# Fitting a nanobody to an acidic face of a PRC-barrel protein

Carboxylates are costly to take out of water, while nonpolar side chains prefer to be buried. This site on a PRC-barrel domain-containing protein from Hyphomicrobiales puts both side by side, with a cluster of aspartates next to methionine, valine and phenylalanine. A binder has to cope with both kinds of chemistry at once.

The target sequence: MTAFTTKTFHVALLSAGLFAGTAFAQTAGLVDVDDSVMVPPFNVTVDDLDDMDVYDAAGTEIGEIEEVVGTDANTPTAFVVDFDGEGYGDEERVIGLENFAMDGARMTLSLDAAGVATMPMDD

The starting nanobody (VHH): QLQLVESGGGLVQAGGSLRLSCTASGSATKWGWFRQGPGKEREFVAVIFVRSGSTYYVDSVKGRFTISRDNAKNTLYLQMNSLKSEDTAVYYCAAWRGGGGRTSDYWGKGTRVTVSS

Structure prediction before any mutation:
Amino acid sequence: MTAFTTKTFHVALLSAGLFAGTAFAQTAGLVDVDDSVMVPPFNVTVDDLDDMDVYDAAGTEIGEIEEVVGTDANTPTAFVVDFDGEGYGDEERVIGLENFAMDGARMTLSLDAAGVATMPMDD
Amino acid sequence: QLQLVESGGGLVQAGGSLRLSCTASGSATKWGWFRQGPGKEREFVAVIFVRSGSTYYVDSVKGRFTISRDNAKNTLYLQMNSLKSEDTAVYYCAAWRGGGGRTSDYWGKGTRVTVSS
């Protein structure tokens, strides 16, 4: 595996703007966010989130946060979640932060399995 | 192997205060307190994240309990004010080290708090 220097991957981020009625997907290179960066709305650092278990709405553990990624090293926008294969697949997926809520010491994903299947895979 | 030792439990009247301590033999990424009341499952009370310093509490203790940590002494605290009879429980210190991200990697043996009305 050679890849590149960081765990950068190419995920199209939709942006709102003055476009002709249809938001179009743009390919943007997401990069790892620095470990010390605070991540709203959770108000913990990237380092605090690393390897945190992810649960579904029913309280079942479904994977873990593998990385925090964003548009640059200081701007978190998504988690890369490594799913454990219990109905959510076993791929890594890039899922925007708006789909998560922290409940005590637990991170909960609001998407169901069908929603997860629509999210970009991380290689 | 991370060792956790709680202290500070005891008998207190409702409306009173106690401060629990937990001394740790090493470091962790986040620290917490859980409690187990008579005939109940262990429940989350509070957590503090080491890097951010951010804290979270179960709703029933918000405004009454404060979790804090003295990093130089490797000691976790729980200041419990305005205690109620429903706070009666064995209180457990918990610590998480990275990898796996489970509820807790390490637990203390607990310290008993009894709130009399």
């Amino acid at each position: 595996m050679t890849a590149f220097t960081t765990k950068t991957f190419h995920v199209a981020l939709l942006s709102a703007g003055l476009f002709a009625g249809t938001a179009f997907a743009q390919t943007a290179g997401l990069v790892d966010v620095d470990d010390s960066v605070m991540v709203p709305p959770f108000n913990v650092t990237v380092d605090d989130l690393d390897d945190m278990d992810v649960y579904d709405a029913a309280g079942t553990e479904i994977g873990e946060i593998e990385e925090v990624v964003g548009t640059d090293a200081n701007t978190p926008t998504a988690f890369v979640v490594d799913f454990d294969g219990e109905g959510y697949g076993d791929e890594e997926r890039v899922i925007g932060l708006e789909n998560f809520a922290m409940d005590g010491a637990r991170m909960t994903l609001s998407l169901d399995a069908a929603g997860v299947a629509t999210m970009p895979m991380d290689d | 192997q991370l060792q956790l030792v709680e202290s500070g439990g005891g008998l207190v009247q409702a409306g009173g205060s106690l401060r629990l301590s937990c001394t740790a033999s090493g470091s962790a990424t986040k620290w917490g307190w859980f409690r187990q009341g008579p005939g109940k499952e262990r429940e989350f009370v509070a957590v503090i994240f080491v890097r951010s310093g951010s804290t979270y509490y179960v709703d029933s203790v918000k405004g009454r309990f404060t979790i804090s940590r003295d990093n130089a002494k490797n000691t976790l605290y729980l200041q419990m004010n305005s205690l109620k009879s429903e706070d009666t429980a064995v209180y457990y210190c918990a610590a998480w080290r990275g990898g796996g991200g489970r509820t807790s990697d390490y637990w203390g043996k607990g310290t008993r708090v009894t709130v009399s009305s």

All structures and binding outcomes here are computed, and only experiments could confirm them. Residues are numbered sequentially along each chain, not by an antibody scheme. Substitutions are always in the binder, and target residues are labelled as such. Each design is built from, and compared with, the best design so far.

## 1. What do Val47Trp, Phe49Arg and Val50Arg do?

Prediction: The design comes out behind, with no reliable pose. In the starting model, Phe49 lies against target Val44, Asp48, Met52 and Met102, Val47 meets target Ala105, and Val50 has no consistent partner. Arg49 puts a charge on a mostly nonpolar patch, a plausible cost, though the other substitutions may contribute.

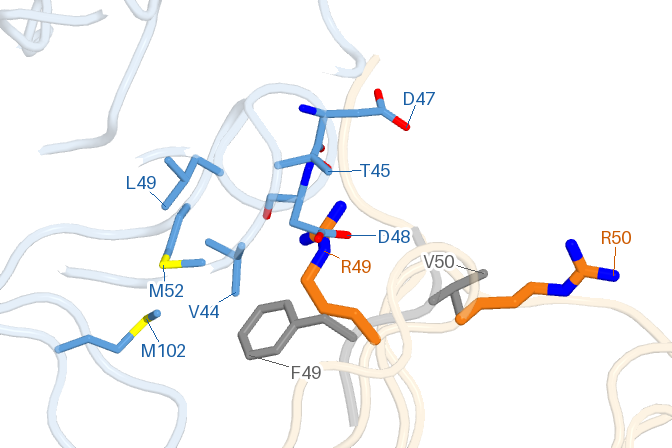
Phe49Arg and Val50Arg near target Val44, Asp48, Met52 and Met102, with old side chains gray, new ones orange and target residues blue. Only one of the repeated predictions is pictured each time, with dashes for its possible hydrogen bonds; the description keeps to bonds found in a majority of the models.

## 2. How do Gly100Ser and Gly101Lys fare?

Prediction: The effect is negative, and the binder's placement becomes uncertain. Gly101 originally makes a backbone-to-backbone hydrogen bond with target Asp51, while Gly100 grazes target Asp51, Asp53 and Glu64. Lysine matches the local charge, but the loop may need the conformational freedom of glycine.

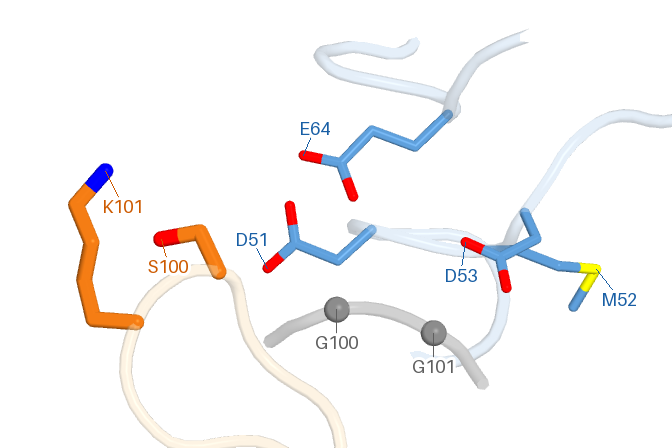
Gly100Ser and Gly101Lys beside target Asp51, Asp53 and Glu64.

## 3. What follows from Val50Ile and Gly98Lys?

Prediction: This design comes out ahead, and both substitutions are kept. Where Gly98 has no lasting contact, Lys98 forms a salt bridge with target Asp50 and a hydrogen bond to the backbone of target Asp47. Ile50 only brushes target Asp48. A long, positive side chain reaching the acidic surface seems the likelier contributor, although neither change is tested alone.

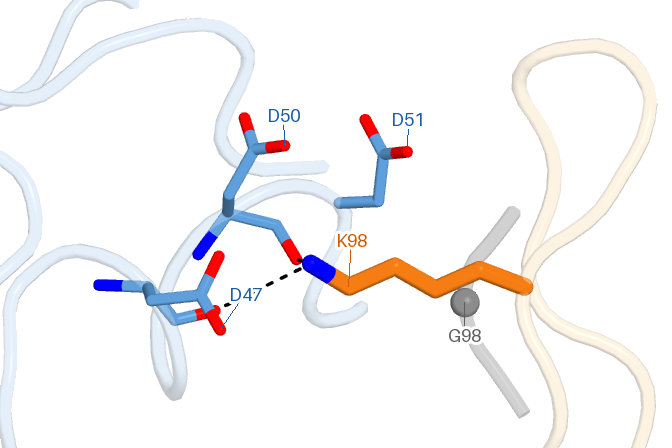
Gly98Lys with target Asp47, Asp50 and Asp51.

## 4. What about Phe49Trp, Trp96Tyr and Gly101Lys?

Prediction: The design is expected to bind worse, and its pose moves. Trp49 hydrogen-bonds to the backbone of target Asp48 but loses phenylalanine's contact with target Met52. Tyr96 still meets target Ala105, Lys101 rests on target Glu64 and pairs with target Asp82, and Lys98 gains a bond to the backbone of target Asp51. The new polar contacts may not make up for a poorer nonpolar fit.

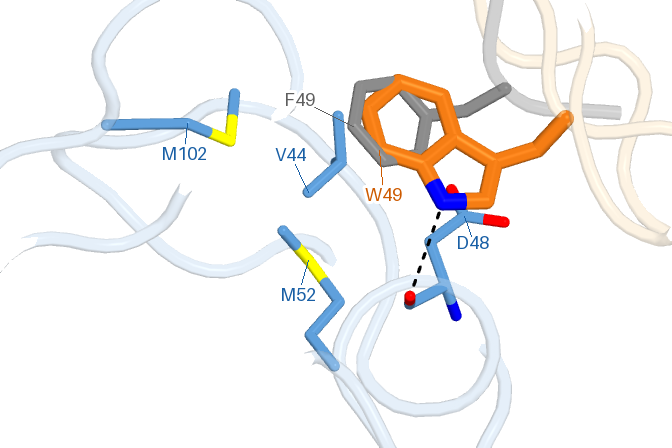
Phe49Trp among target Val44, Asp48, Met52 and Met102.

## 5. What happens with Ser52Asp, Tyr56Val and Thr103Val?

Prediction: The effect is strongly negative, and no dependable pose emerges. Each substitution removes a hydroxyl from a hydrogen-bonding residue: Ser52 bonds to target Asp48, Tyr56 to the backbone of target Phe42, and Thr103 to the backbone of target Asp51. Asp52 probably also repels target Asp48, and Val56 has no ring to lay on target Met102.

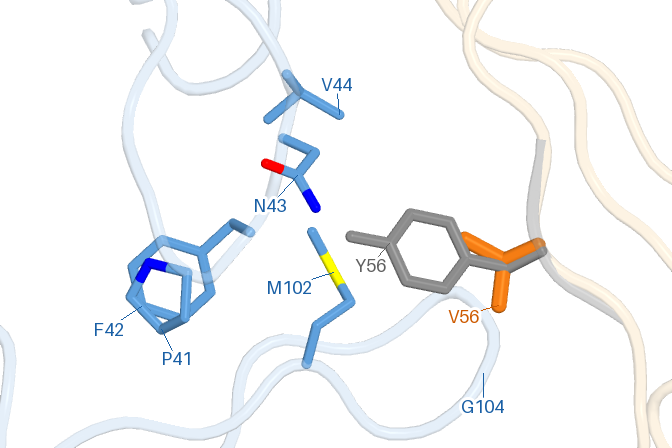
Tyr56Val near target Phe42, Val44 and Met102.

## 6. How do Thr29Asn, Gly101Lys and Ser104Phe compare?

Prediction: By the model, this design is far less likely to bind, and it cannot be placed with confidence. Thr29 and Ser104 have no stable target contacts beforehand, and Gly101 only skims target Asp51 and Glu64. The contacts do not explain so large a drop.

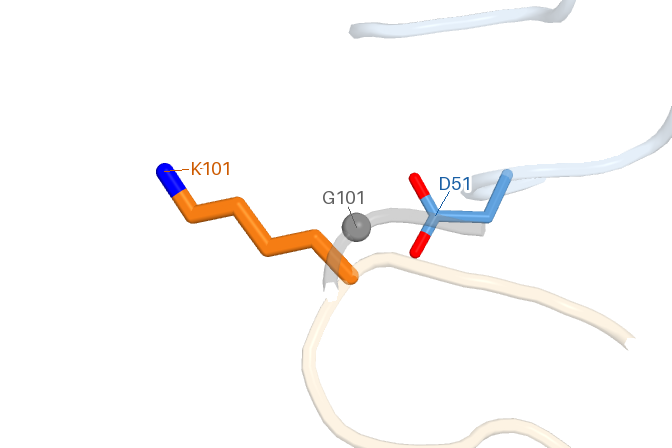
Gly101Lys beside target Asp51.

## 7. What do Phe49Pro, Tyr56Leu and Gly101Ala change?

Prediction: The combination is highly damaging and leaves the pose unresolved. It removes both Phe49 and Tyr56, aromatic rings that rest on target Met102, along with the glycine near target Asp51. Proline and leucine probably cover the nonpolar patch less well, and proline may also distort the binder's strand.

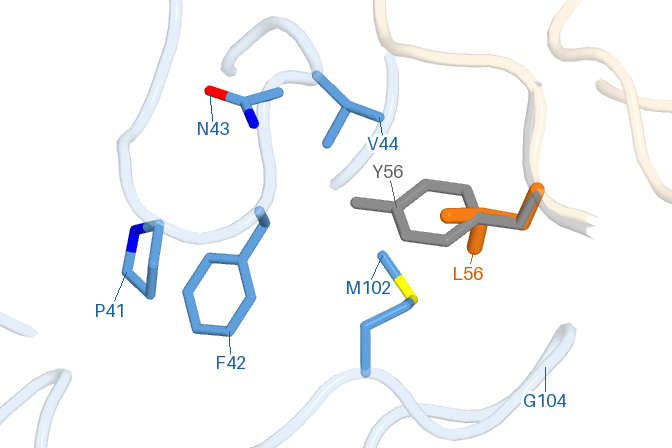
Tyr56Leu with target Phe42, Val44 and Met102.

## 8. Where do Lys30Ala, Gly99Pro and Asp105Glu lead?

Prediction: The design comes out far ahead, and all three substitutions carry forward. Ala30 gives up lysine's hydrogen bond to the backbone of target Ala105. Glu105, a methylene longer than the unengaged aspartate, forms a salt bridge with target Arg106.

The binder also settles differently, bringing Phe34 onto target Asp103 and Gly104, and Phe44 onto target Asp103. Pro99 has no regular partner but may stiffen its loop. The gain belongs to the set as a whole.

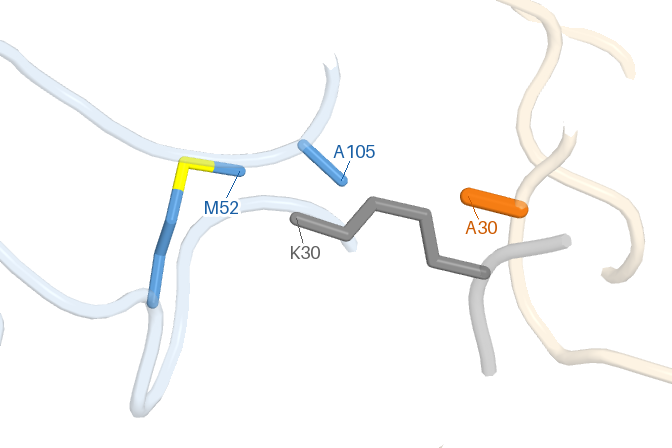
Lys30Ala near target Met52 and Ala105.

## 9. What is the effect of Val47His, Trp96Phe and Lys98Asn?

Prediction: Binding is expected to be much worse, with no convincing pose. In the best design so far, Val47 and Trp96 sit against target Gly104, and Trp96 also covers target Ala105. Lys98 lies along target Asp51 and bonds to its backbone. A polar histidine and a smaller ring may fit the target loop poorly, while asparagine lacks lysine's reach and charge.

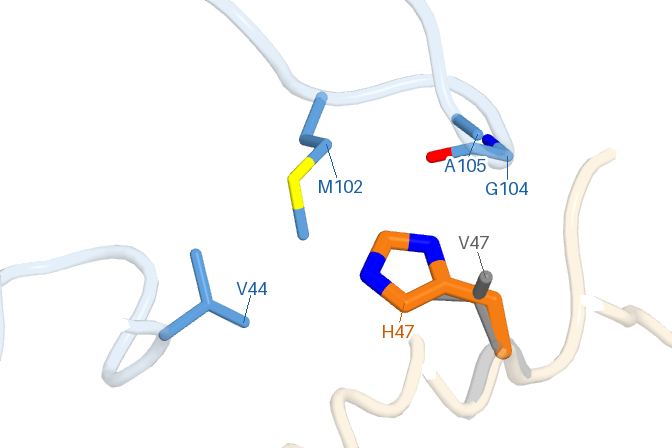
Val47His beside target Met102, Gly104 and Ala105.

## 10. How about Val47Tyr, Ser52Trp and Glu105Gly?

Prediction: This design falls far behind and has no trustworthy pose. Gly105 cannot keep the salt bridge to target Arg106, and Trp52 replaces the small hydroxyl that bonds to target Asp48. Tyrosine may also be too bulky where valine meets target Gly104.

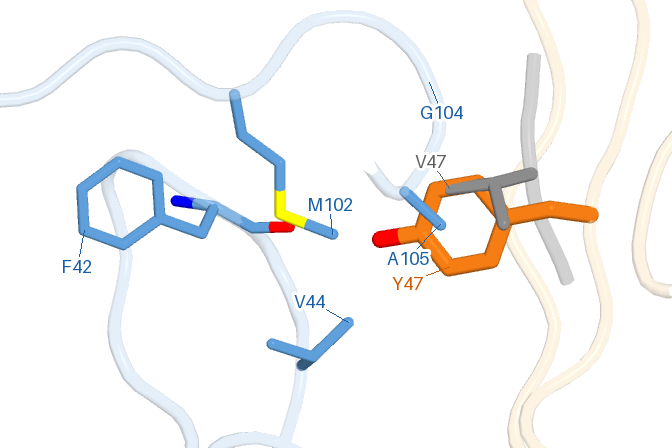
Val47Tyr with target Phe42, Met102, Gly104 and Ala105.

## 11. What comes of Val47Pro, Thr55Val and Glu105Asp?

Prediction: The computed effect is strongly negative, and the binding geometry is uncertain. Returning to Asp105 keeps the charge but may leave it short of target Arg106. Proline could also disturb the backbone where Val47 meets target Gly104, so length is not the only suspect. Thr55 has just glancing contact with target Phe42, Asn43 and Val44.

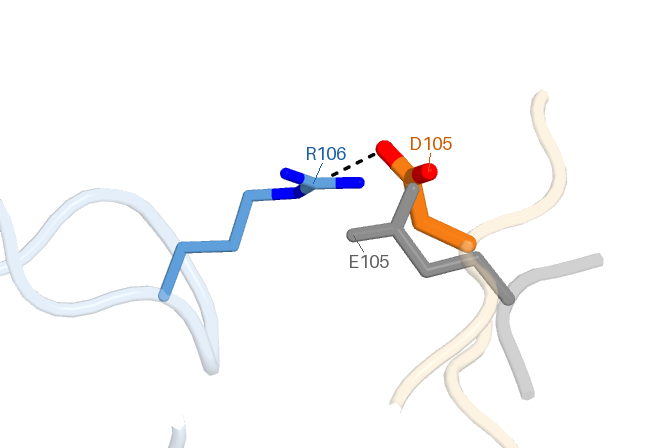
Glu105Asp with target Arg106.

## 12. How do Phe49Val, Ser54Trp and Tyr56Val play out?

Prediction: The model makes binding far less likely and finds no clear pose. Valines probably cannot fill the space that Phe49 and Tyr56 occupy over target Phe42, Val44, Met52 and Met102. Trp54 adds a ring elsewhere, but replaces a serine that fits against target Val44 and hydrogen-bonds to target Asp48.

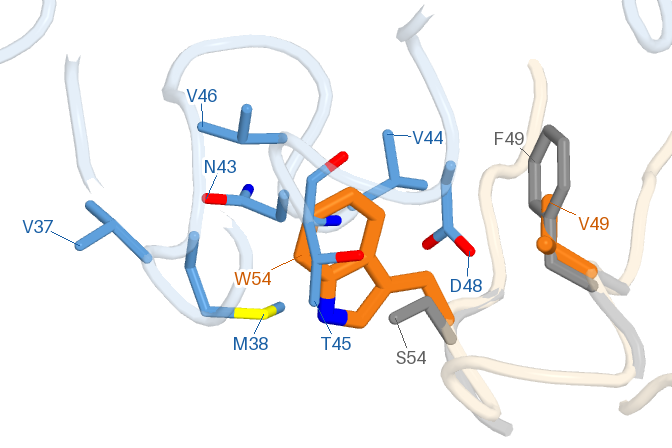
Ser54Trp and Phe49Val near target Met38, Val44 and Asp48.

## 13. What do Val47Leu, Trp96Met and Thr103Arg bring?

Prediction: Together they are very damaging, and the complex is poorly defined. Leu47 and Met96 remain nonpolar but reshape the surface that meets target Gly104 and Ala105. Arg103 complements target Asp53 in charge, yet is much longer than the threonine that hydrogen-bonds there. Matching the chemical class without the shape appears insufficient.

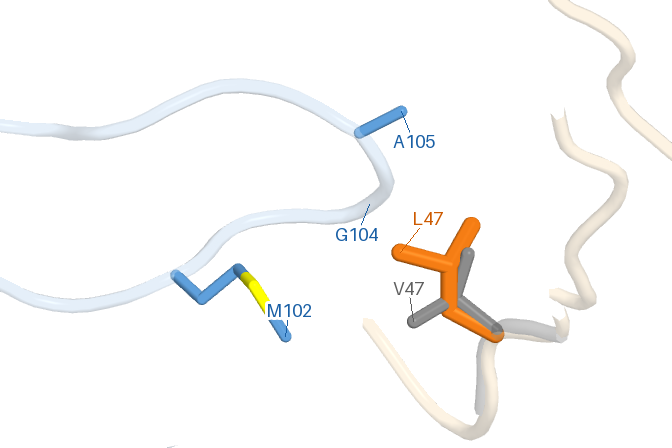
Val47Leu next to target Met102, Gly104 and Ala105.

## 14. What happens with Phe49Asn and Tyr56Phe?

Prediction: The pair comes out far behind, without a settled pose. Phe56 retains a ring like the one resting on target Phe42 and Met102. Asn49 is the more drastic change, putting a small amide where phenylalanine spans target Val44, Asp48, Met52, Met102 and Ala105. That is the likelier cause, though tyrosine's hydroxyl may matter too.

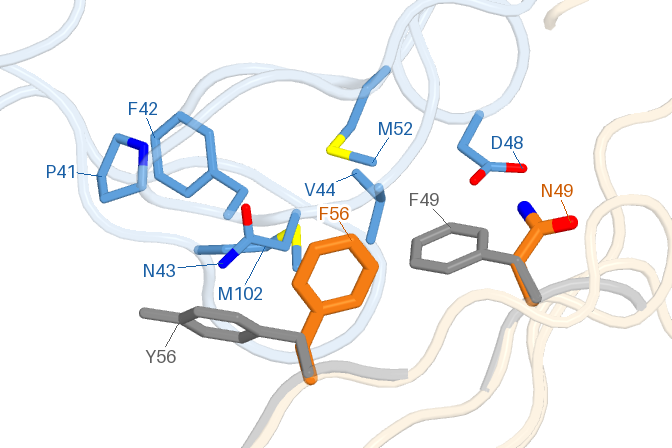
Phe49Asn and Tyr56Phe among target Phe42, Val44, Met52 and Met102.

## 15. How do Trp31Met, Arg51Lys and Ser104Glu fare?

Prediction: The set is advantageous and becomes the best design so far. Lys51 preserves the salt bridge that arginine makes with target Asp47. Positions 31 and 104 have no persistent target contact before or after, so the contacts leave this gain unexplained.

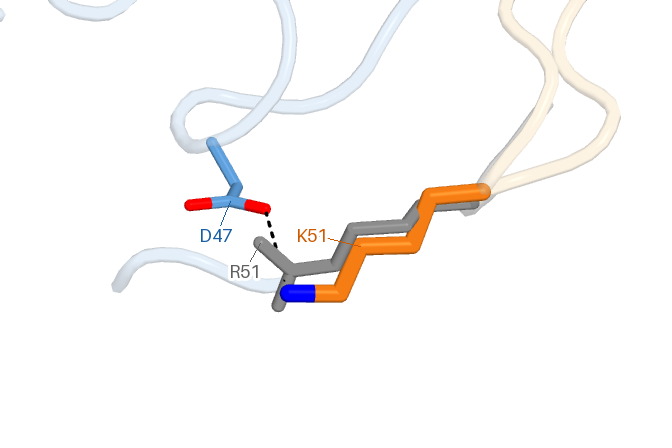
Arg51Lys with target Asp47.

## 16. What about Phe49Asn, Ser54Trp and Thr103Asn?

Prediction: The design is expected to bind much worse, and its placement is unreliable. Asn49 again takes the ring off the target's methionines, while Trp54 removes a hydroxyl that bonds to target Asp48. Asparagine could in principle replace the bond from Thr103 to target Asp53, but its share is unknown.

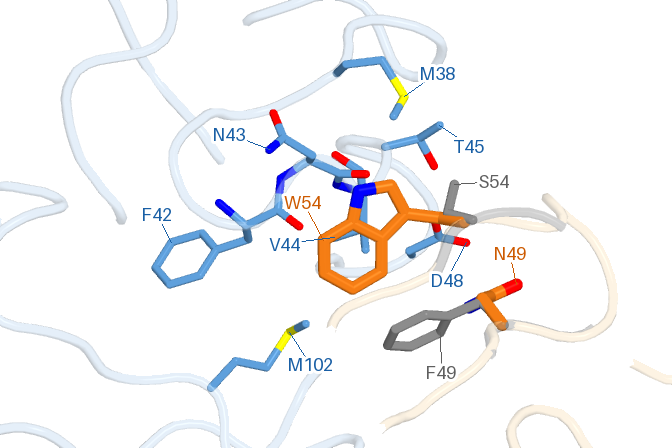
Ser54Trp and Phe49Asn near target Val44, Asp48 and Met102.

## 17. What do Ser54Arg, Tyr56Trp and Thr103Asn do?

Prediction: The effect is strongly negative, despite new contacts. Arg54 trades serine's bond to target Asp48 for bonds to target Asn43 and contact with target Met38. Trp56 spreads onto target Pro41 and Asn43 and bonds to the backbone of target Met102. Asn103 keeps the bond to target Asp53 and reaches the backbone of target Asp51.

Elsewhere, Phe34 leaves target Asp103 and Lys98 loses its salt bridge with target Asp53. The larger side chains may gain locally at the expense of the overall fit.

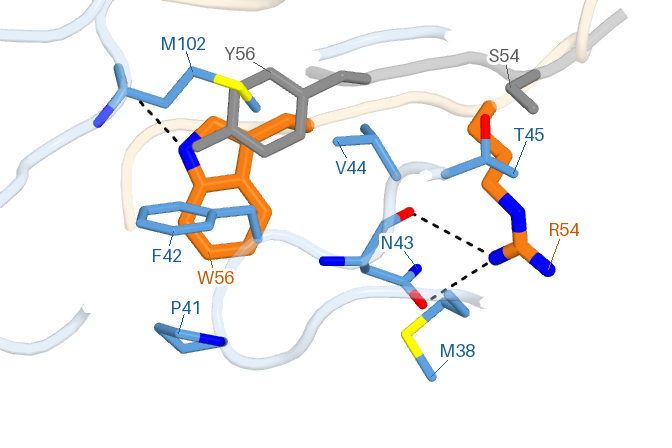
Ser54Arg and Tyr56Trp with target Met38, Pro41, Asn43 and Met102.

## What this target wants from a binder

The best overall is design 15, which is predicted to bind far better than the start and has a confidently modelled interface. It carries Lys30Ala, Trp31Met, Val50Ile, Arg51Lys, Gly98Lys, Gly99Pro, Ser104Glu and Asp105Glu.

Its sequence: QLQLVESGGGLVQAGGSLRLSCTASGSATAMGWFRQGPGKEREFVAVIFIKSGSTYYVDSVKGRFTISRDNAKNTLYLQMNSLKSEDTAVYYCAAWRKPGGRTEEYWGKGTRVTVSS

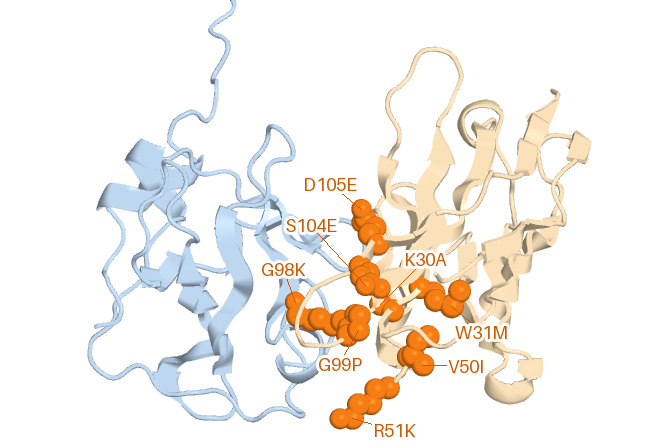
The final complex, with the target pale blue, the binder pale orange and side chains that differ from the start as orange spheres.

The predictions favor a closely fitted nonpolar center. Phe49 covers target Val44, Met52 and Met102, and Tyr56 lies on target Phe42 and Met102. Phe34, Phe44, Val47 and Trp96 gather around target Gly104, whose lack of a side chain allows a close approach.

Around that center, they favor polar groups with suitable reach. Small hydroxyl residues serve nearby carboxylates: Ser52 and Ser54 for target Asp48, and Thr103 for target Asp53. Longer side chains supply salt bridges, from Lys51 to target Asp47, Lys98 to target Asp53 and Glu64, and Glu105 to target Arg106.

Because substitutions come in groups, the warnings for individual positions are inferences. Every design that replaces Val47, Phe49, Tyr56, Trp96, Gly101 or Thr103, or enlarges Ser52 or Ser54, comes out behind in the prediction. The predictions favor keeping those shapes, and avoiding extra bulk or positive charge wherever it displaces an existing fit.